# Fitting a nanobody to the strands of a WYL domain-containing protein

A surface that mixes aromatic, aliphatic and charged side chains with exposed backbone poses several problems at once. A binder must cover the nonpolar groups, accommodate the charges and replace the hydrogen bonds lost when water is displaced. The target here, a WYL domain-containing protein from Bacillota, presented such a surface, built mostly from β-strands.

Target sequence: MRIISKPIEMIAWFPTKNQPRPLRFRIQQPDESYQVVQVHRVQEVRKERLAGIDSFVFRCESEIDNQLQLYELKYLIRECRWLLYKM

Starting nanobody (VHH): QVQLVESGGGSVQAGGSLRLSCAASGSISSIKMMGWFRQAPGKEREGVAALITEIDYTYYADSVKGRFTVSLDNAKNTVYLQMNSLKPEDTALYYCAAAEDIPNYWGDVSGYDYWGQGTQVTVSA

Predicted starting complex, target first:
Amino acid sequence: MRIISKPIEMIAWFPTKNQPRPLRFRIQQPDESYQVVQVHRVQEVRKERLAGIDSFVFRCESEIDNQLQLYELKYLIRECRWLLYKM
Amino acid sequence: QVQLVESGGGSVQAGGSLRLSCAASGSISSIKMMGWFRQAPGKEREGVAALITEIDYTYYADSVKGRFTVSLDNAKNTVYLQMNSLKPEDTALYYCAAAEDIPNYWGDVSGYDYWGQGTQVTVSA
Repeated sequence: MRIISKPIEMIAWFPTKNQPRPLRFRIQQPDESYQVVQVHRVQEVRKERLAGIDSFVFRCESEIDNQLQLYELKYLIRECRWLLYKM
Repeated sequence: QVQLVESGGGSVQAGGSLRLSCAASGSISSIKMMGWFRQAPGKEREGVAALITEIDYTYYADSVKGRFTVSLDNAKNTVYLQMNSLKPEDTALYYCAAAEDIPNYWGDVSGYDYWGQGTQVTVSA
């Protein structure tokens, strides 16, 4: 997977315990339209501290355009922001 | 303990509609996900639709997307599966399932803690 680190809008669930669960986000296409991506599977979650910045990284899987796509989402804990991290 | 009771199955012609119900009882406040699975003869049980109960967020198998709708009535503790434009391929034993934690994959049978006995749906050509 390649590092992208693109800011995205995310619908996520924050339970009272455990890390947040990413549910659905969208990717802007070159023609400025949006493709909605539902997170079908969260394979792995890790907490990262890089350069003093705490984040959760989610290894995810979705069917996009009838093809299985693996990708990583990153949640920047202090900033409350989501990135499409790797694809 | 959580008990799940399905109802609403039956026989219908292709193109028809059915609504399945799953009444939940017991310690249901701990349930975070509810879903519908189906098993045709000779096939593995597969996920059909599911929802996260607290926020009513839904998942669908591609084969039913646009035709089936899963919904929750919190007042009745009942999950519904509205099945429209039914096809012979939808013939199966349909199961309601519930989980105390969100599974890694919504359609993973092993992620669900409680199961109903199933209700038969038969779609004739």

Residues are numbered sequentially along each chain, not by an antibody scheme. All structures and effects on binding were computed from a model's assessment of the interface, not measured.

Initially, the binder's CDR2 loop lay against target W13, L23, R24 and Q38, while CDR3 reached target W13, R21, R41 and V42. Each variant was built on, and compared with, the best design so far, called the reference. Below, residues belong to the binder unless identified as the target's.

## Y57P

Y57 in CDR2 rested against target L23, R24 and Q38, hydrogen bonding to Q38 and the L23 backbone. Proline here made a far poorer predicted binder, with no reliable pose. It removed the ring and hydroxyl and also restricted the backbone, which may have distorted the loop.

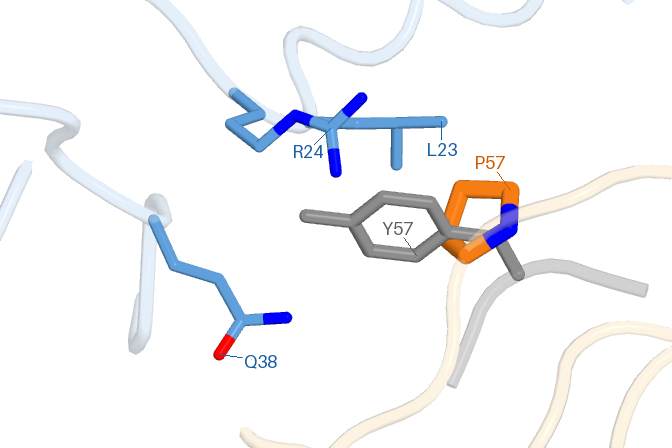
Y57P is laid onto the earlier pose beside target L23, R24 and Q38, with the old side chain gray, the new one orange and target residues blue. Dashes in these pictures mark polar contacts in a single prediction; the text follows the consensus of the predictions, so the two can differ.

## I102Q/N104I

In CDR3, I102 touched target W13 and R21, while the N104 backbone hydrogen bonded to target R21 and V42. The variant was a much poorer predicted binder and could not be placed with confidence. Polar glutamine may have covered the tryptophan badly, or β-branched isoleucine may have strained the bonded backbone.

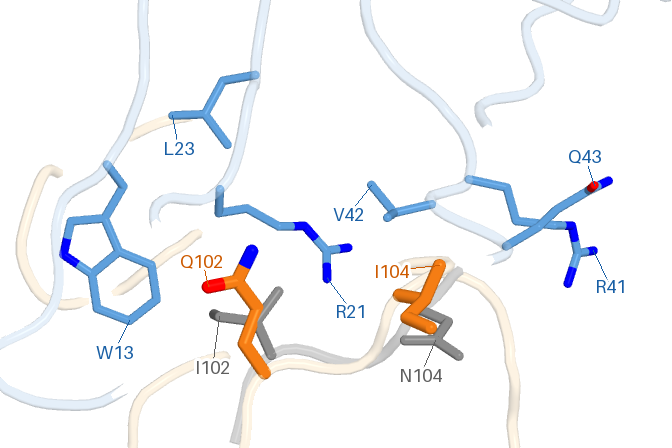
I102Q/N104I is overlaid on the earlier pose near target W13, R21, R41 and V42.

## N104Y/Y105E

N104 made backbone bonds to target R21 and V42, and its neighbor Y105 lay against target R41. Replacing both gave a far poorer predicted binder. No dependable pose emerged, so although glutamate could in principle pair with the arginine, the contacts offered no explanation. Crowding by tyrosine at 104 was one possibility.

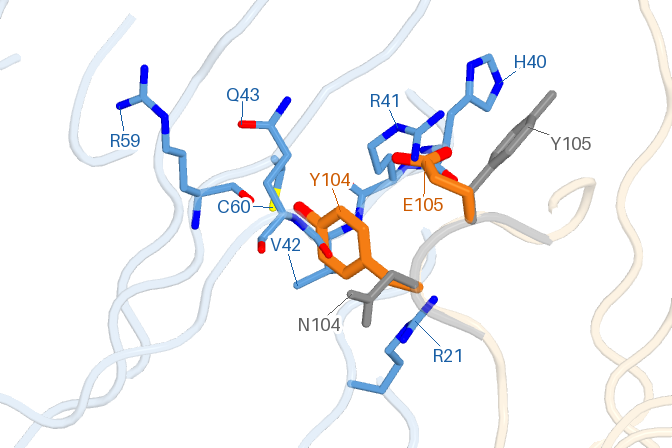
N104Y/Y105E is laid onto the earlier pose near target R21, H40, R41 and V42.

## Y57F/T58S

Y57 hydrogen bonded to target L23 and Q38, and T58 reached the same glutamine through its backbone. These substitutions, removing a hydroxyl and a methyl group, produced a poorer predicted binder. Its placement was uncertain. Lost hydrogen bonding or serine's weaker preference for extended backbone could have contributed, but the pair did not separate them.

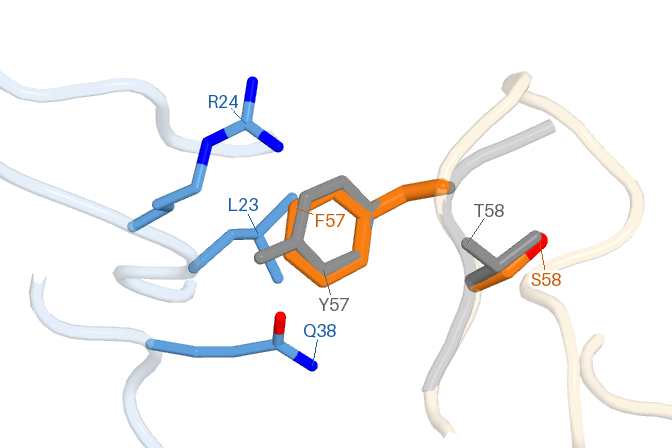
Y57F/T58S is shown with target L23, R24 and Q38.

## P103W/W106S

The backbone of P103 in CDR3 hydrogen bonded to target R21, whereas W106 only grazed target H40. The result was a far poorer predicted binder without a trustworthy pose. Losing proline's constraint may have loosened CDR3, although removal of the large ring at 106 could also have mattered.

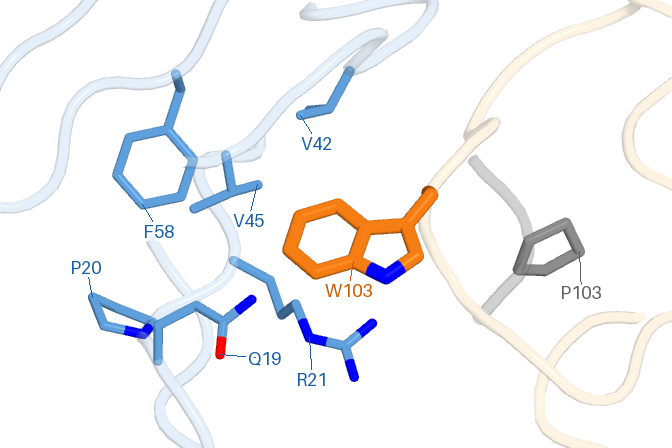
P103W is shown with target Q19, P20, R21, V42, V45 and F58.

## E54P/N104E

E54 in CDR2 scarcely reached target W13, and N104 held target R21 and V42 through its backbone. This variant was a better predicted binder and became the reference.

P54 now packed against target W13. E104 kept the backbone bonds, touched target V42 and formed a salt bridge with target R41, as did D108. Meanwhile, Y57 lost its bond to target L23 and its packing against target Q38. A nonpolar ring beside tryptophan and a carboxylate beside arginine were both plausible gains, but neither was tested alone here.

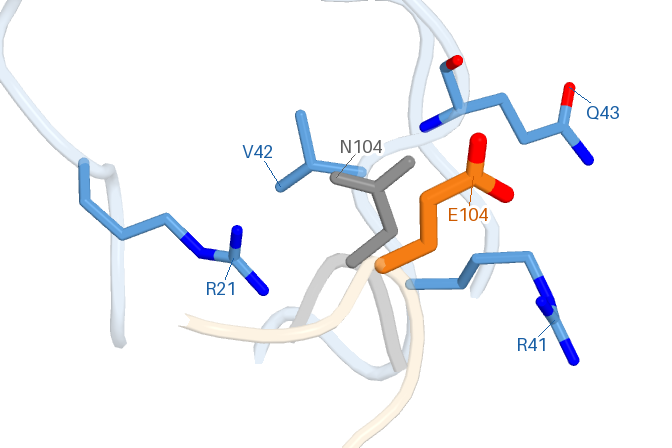
N104E is shown with target R21, R41, V42 and Q43.

## K32R/I52N

K32 in CDR1 and I52 in CDR2 both leaned on target W13. Changing them together yielded a far poorer predicted binder, whose pose was unresolved. Asparagine probably offered the indole ring a less suitable surface than isoleucine, and the bulkier charged tip of arginine may also have fitted badly.

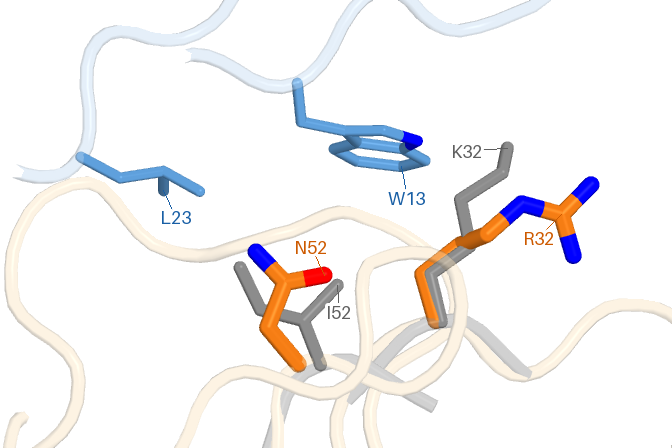
K32R/I52N is overlaid on the earlier pose beside target W13 and L23.

## K32E

This substitution reversed the charge of K32, which touched target W13. The variant was a better predicted binder and was carried forward. E32 touched the same tryptophan and gained no salt bridge, so the contacts did not explain the improvement. Longer-range attraction to an arginine-rich site was a reasonable inference.

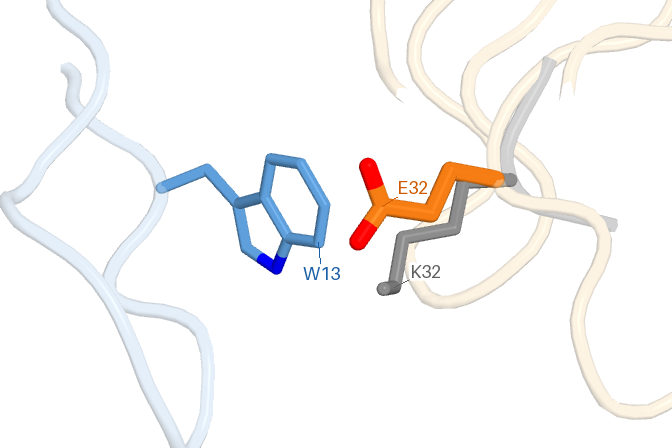
K32E is shown beside target W13.

## P54N

The ring of P54 sat against target W13. With asparagine there, the design was a far poorer predicted binder. N54 still touched the tryptophan, and T58 gained a backbone bond to target Q38. Contact alone was evidently insufficient: proline's nonpolar surface, its rigidity or both probably mattered.

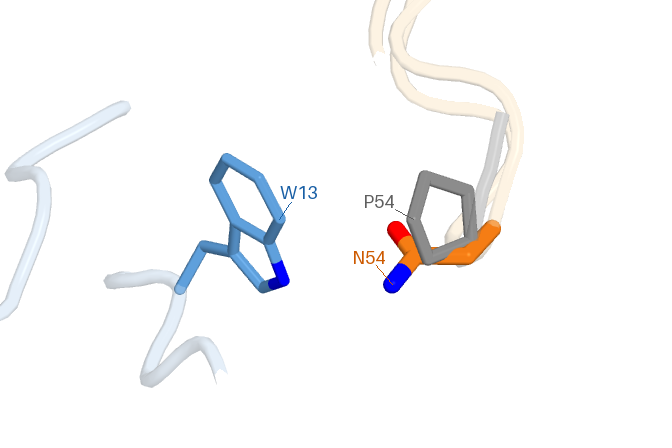
P54N is shown beside target W13.

## E104Q/Y105S

E104 paired with target R41, touched target V42 and Q43, and made the backbone bonds described above. Y105 lay against target H40 and R41. The variant was a comparable predicted binder, and the reference stayed.

Q104 lost the salt bridge but kept the backbone bonds and added a hydrogen bond to the backbone of target Q43. S105 bonded to the backbone of target H40 and still touched target R41, while Y57 lost its bond to target Q38. The new polar contacts may have offset the losses.

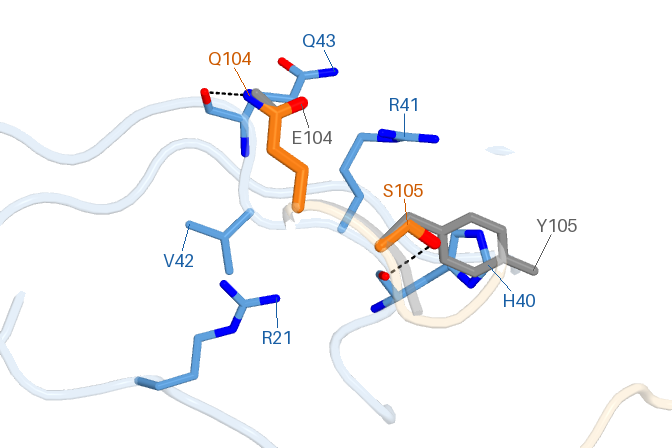
E104Q/Y105S is shown with target R21, H40, R41, V42 and Q43.

## E32K/I55V

E32 and the CDR2 residue I55 both contacted target W13. Restoring lysine and shortening the isoleucine made a poorer predicted binder. Both new residues still reached the tryptophan, and I52 gained contact with target L23. Undoing K32E probably accounted for at least part of the decline, leaving valine's effect unknown.

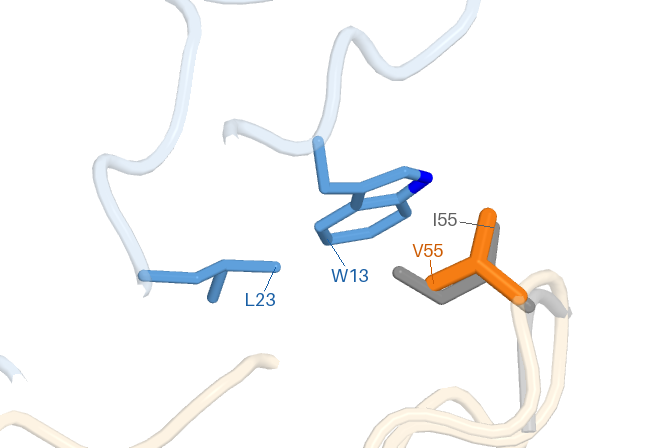
I55V is shown with target W13 and L23.

## Y59A/Y105P

Y59 in CDR2 lightly brushed target L23 and V39, while Y105 covered target H40 and R41. This pair gave a much poorer predicted binder that lacked a reliable pose. Proline may have bent the backbone beside the hydrogen bonds of E104, and alanine may have removed support from CDR2.

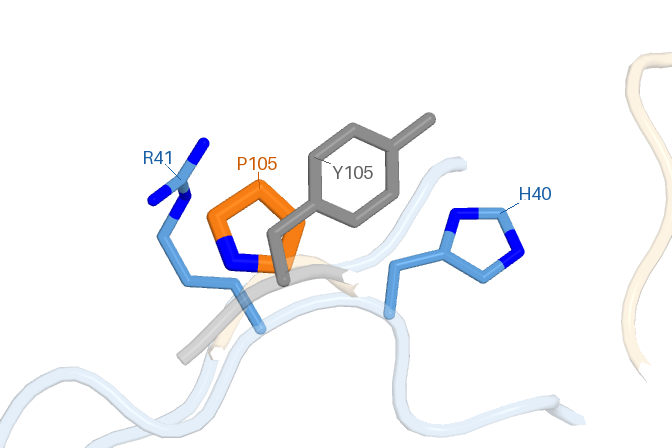
Y105P is laid onto the earlier pose beside target H40 and R41.

## I102L/W106F

I102 packed against target W13 and R21, and W106 made only glancing contact with target H40. The variant proved a better predicted binder and replaced the reference.

L102 kept the same partners, while F106 had no persistent contact with the target. T58 regained its backbone bond to target Q38, and Y105 lost contact with target H40. Leucine's different branching may have fitted better, or the smaller ring may have let CDR3 settle. The contacts did not decide between these readings.

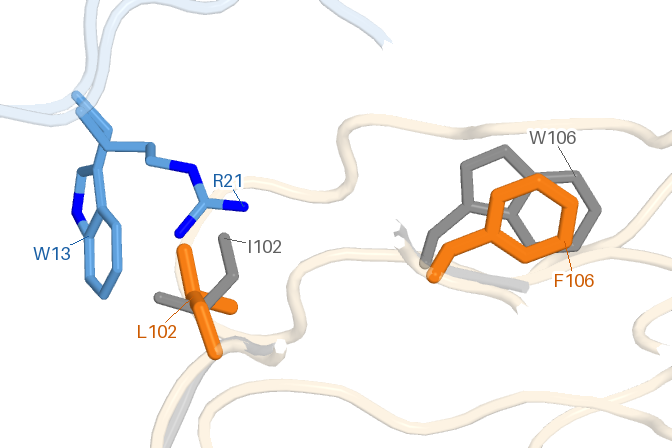
I102L/W106F is shown with target W13 and R21.

## I55D/L102F

I55 and L102 both touched target W13, with L102 also meeting target R21. Aspartate and phenylalanine in their places made a far poorer predicted binder, with no convincing pose. Shielding a carboxylate from water is costly, and phenylalanine may have been too large for a space that accepted leucine or isoleucine.

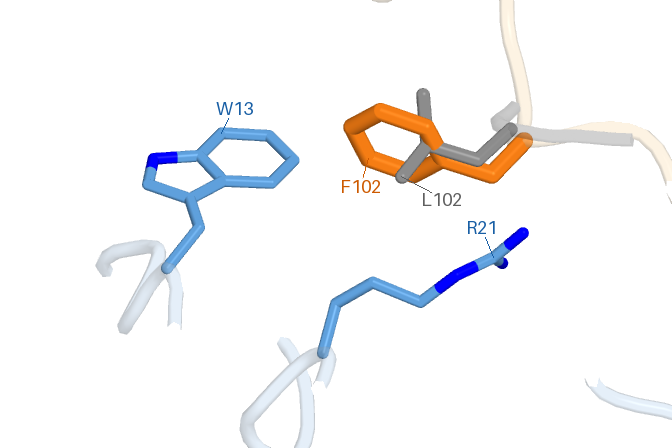
L102F is overlaid on the earlier pose beside target W13 and R21.

## P103H

P103, whose backbone bonded to target R21, was changed on its own to histidine. The design became a far poorer predicted binder and could not be positioned reliably. Because histidine offers the same backbone carbonyl, the loss suggested that proline helped hold that group in place.

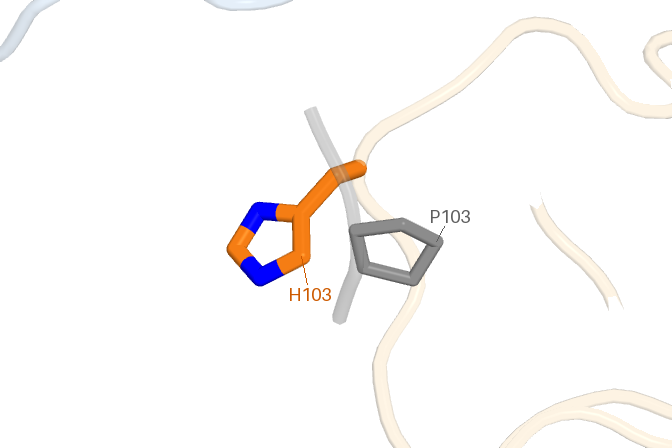
P103H is shown with no target residue close enough to draw.

## P103R

Arginine was placed at the same proline, the backbone partner of target R21. It too gave a far poorer predicted binder with an uncertain pose. Charge repulsion was possible, but lost loop rigidity or excess bulk would better account for tryptophan, histidine and arginine together.

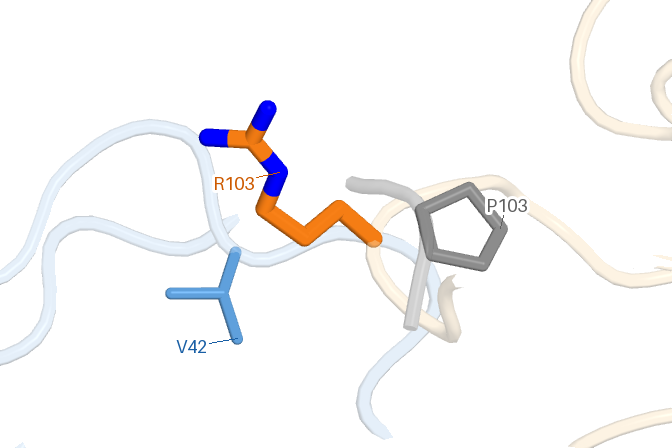
P103R is shown with target V42.

## E32K/Y105L

E32 lay against target W13, and Y105 against target R41. The variant was a much poorer predicted binder, for which no dependable pose was found. Lysine at 32 was again a likely liability. The decline exceeded that of E32K/I55V, hinting that leucine suited the polar surroundings of 105 badly, although the references differed.

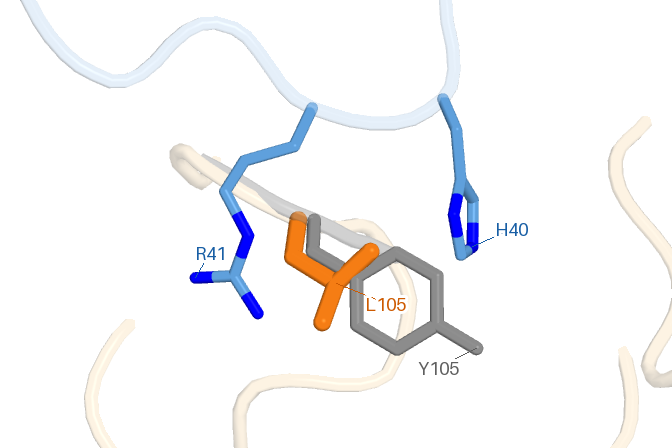
Y105L is shown with target H40 and R41.

## Y57F/Y105H

Y57 touched target L23 and hydrogen bonded to target Q38, while Y105 rested on target R41. The outcome was a similar predicted binder, so the reference was retained.

F57 lacked the hydrogen bond but packed against target L23, R24 and Q38, and H105 met target H40 and R41. Rings at both positions apparently preserved enough packing. This raised suspicion of serine in Y57F/T58S, though that variant had a different background.

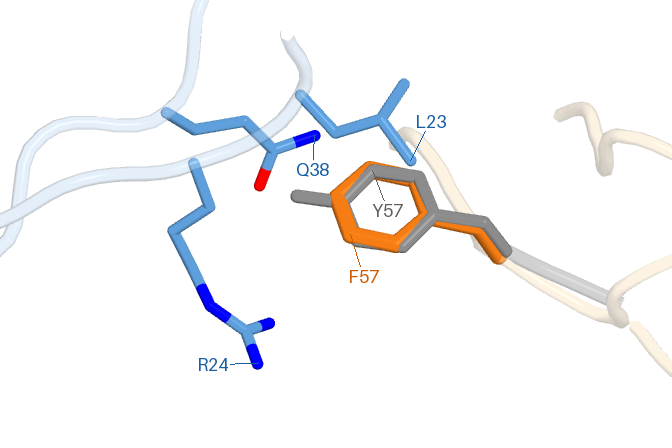
Y57F is shown with target L23, R24 and Q38.

## I52V/Y59E

I52 contacted target W13, and Y59 now lay against target Q38. Substituting both produced a far poorer predicted binder with no well-defined pose. Valine may have left a gap beside the tryptophan, while glutamate replaced a broad packing surface with a charge. Either could have been responsible.

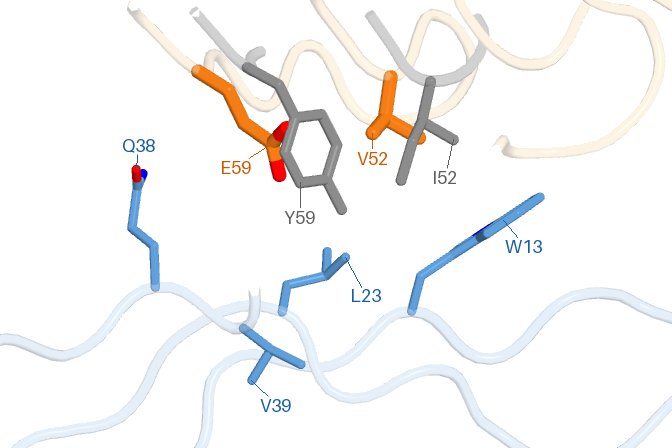
I52V/Y59E is laid onto the earlier pose near target W13, L23, Q38 and V39.

## The final design: K32E/E54P/I102L/N104E/W106F

The best design was the reference established by I102L/W106F. It was a far better predicted binder than the start, with a confidently modelled interface.

Final sequence: QVQLVESGGGSVQAGGSLRLSCAASGSISSIEMMGWFRQAPGKEREGVAALITPIDYTYYADSVKGRFTVSLDNAKNTVYLQMNSLKPEDTALYYCAAAEDLPEYFGDVSGYDYWGQGTQVTVSA

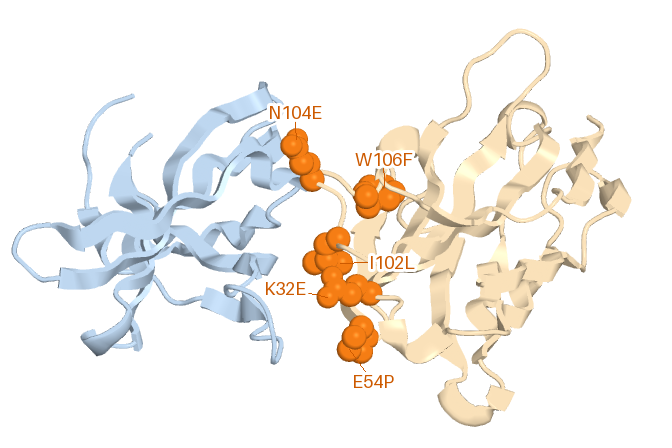
The whole final complex shows the target in pale blue and the binder in pale orange, with side chains that differ from the start as orange spheres.

## What this target wants from a binder

The predictions favored a largely nonpolar cluster around target W13, formed by I52, P54, I55 and L102, with E32 alongside. Single substitutions supported proline over asparagine at 54 and glutamate over lysine at 32. Evidence for the aliphatic residues came only from paired changes.

In CDR3, they favored proline at 103 and a residue at 104 that preserved backbone bonds to target R21 and V42. E104 and D108 paired with target R41, although glutamine at 104 was tolerated together with serine at 105. Tyrosine, histidine and serine, all capable of hydrogen bonding, appeared at 105 in designs that held their ground. Beside target L23 and Q38, the favored arrangement was an aromatic ring at 57, with T58 and Y59 retained.

The predictions disfavored bulky replacements for P103 and positive charge at 32. Variants also fared badly when they carried proline at 57 or 105, polar residues at 52, 55 or 102, or no ring at 59, though most of these changes were never isolated.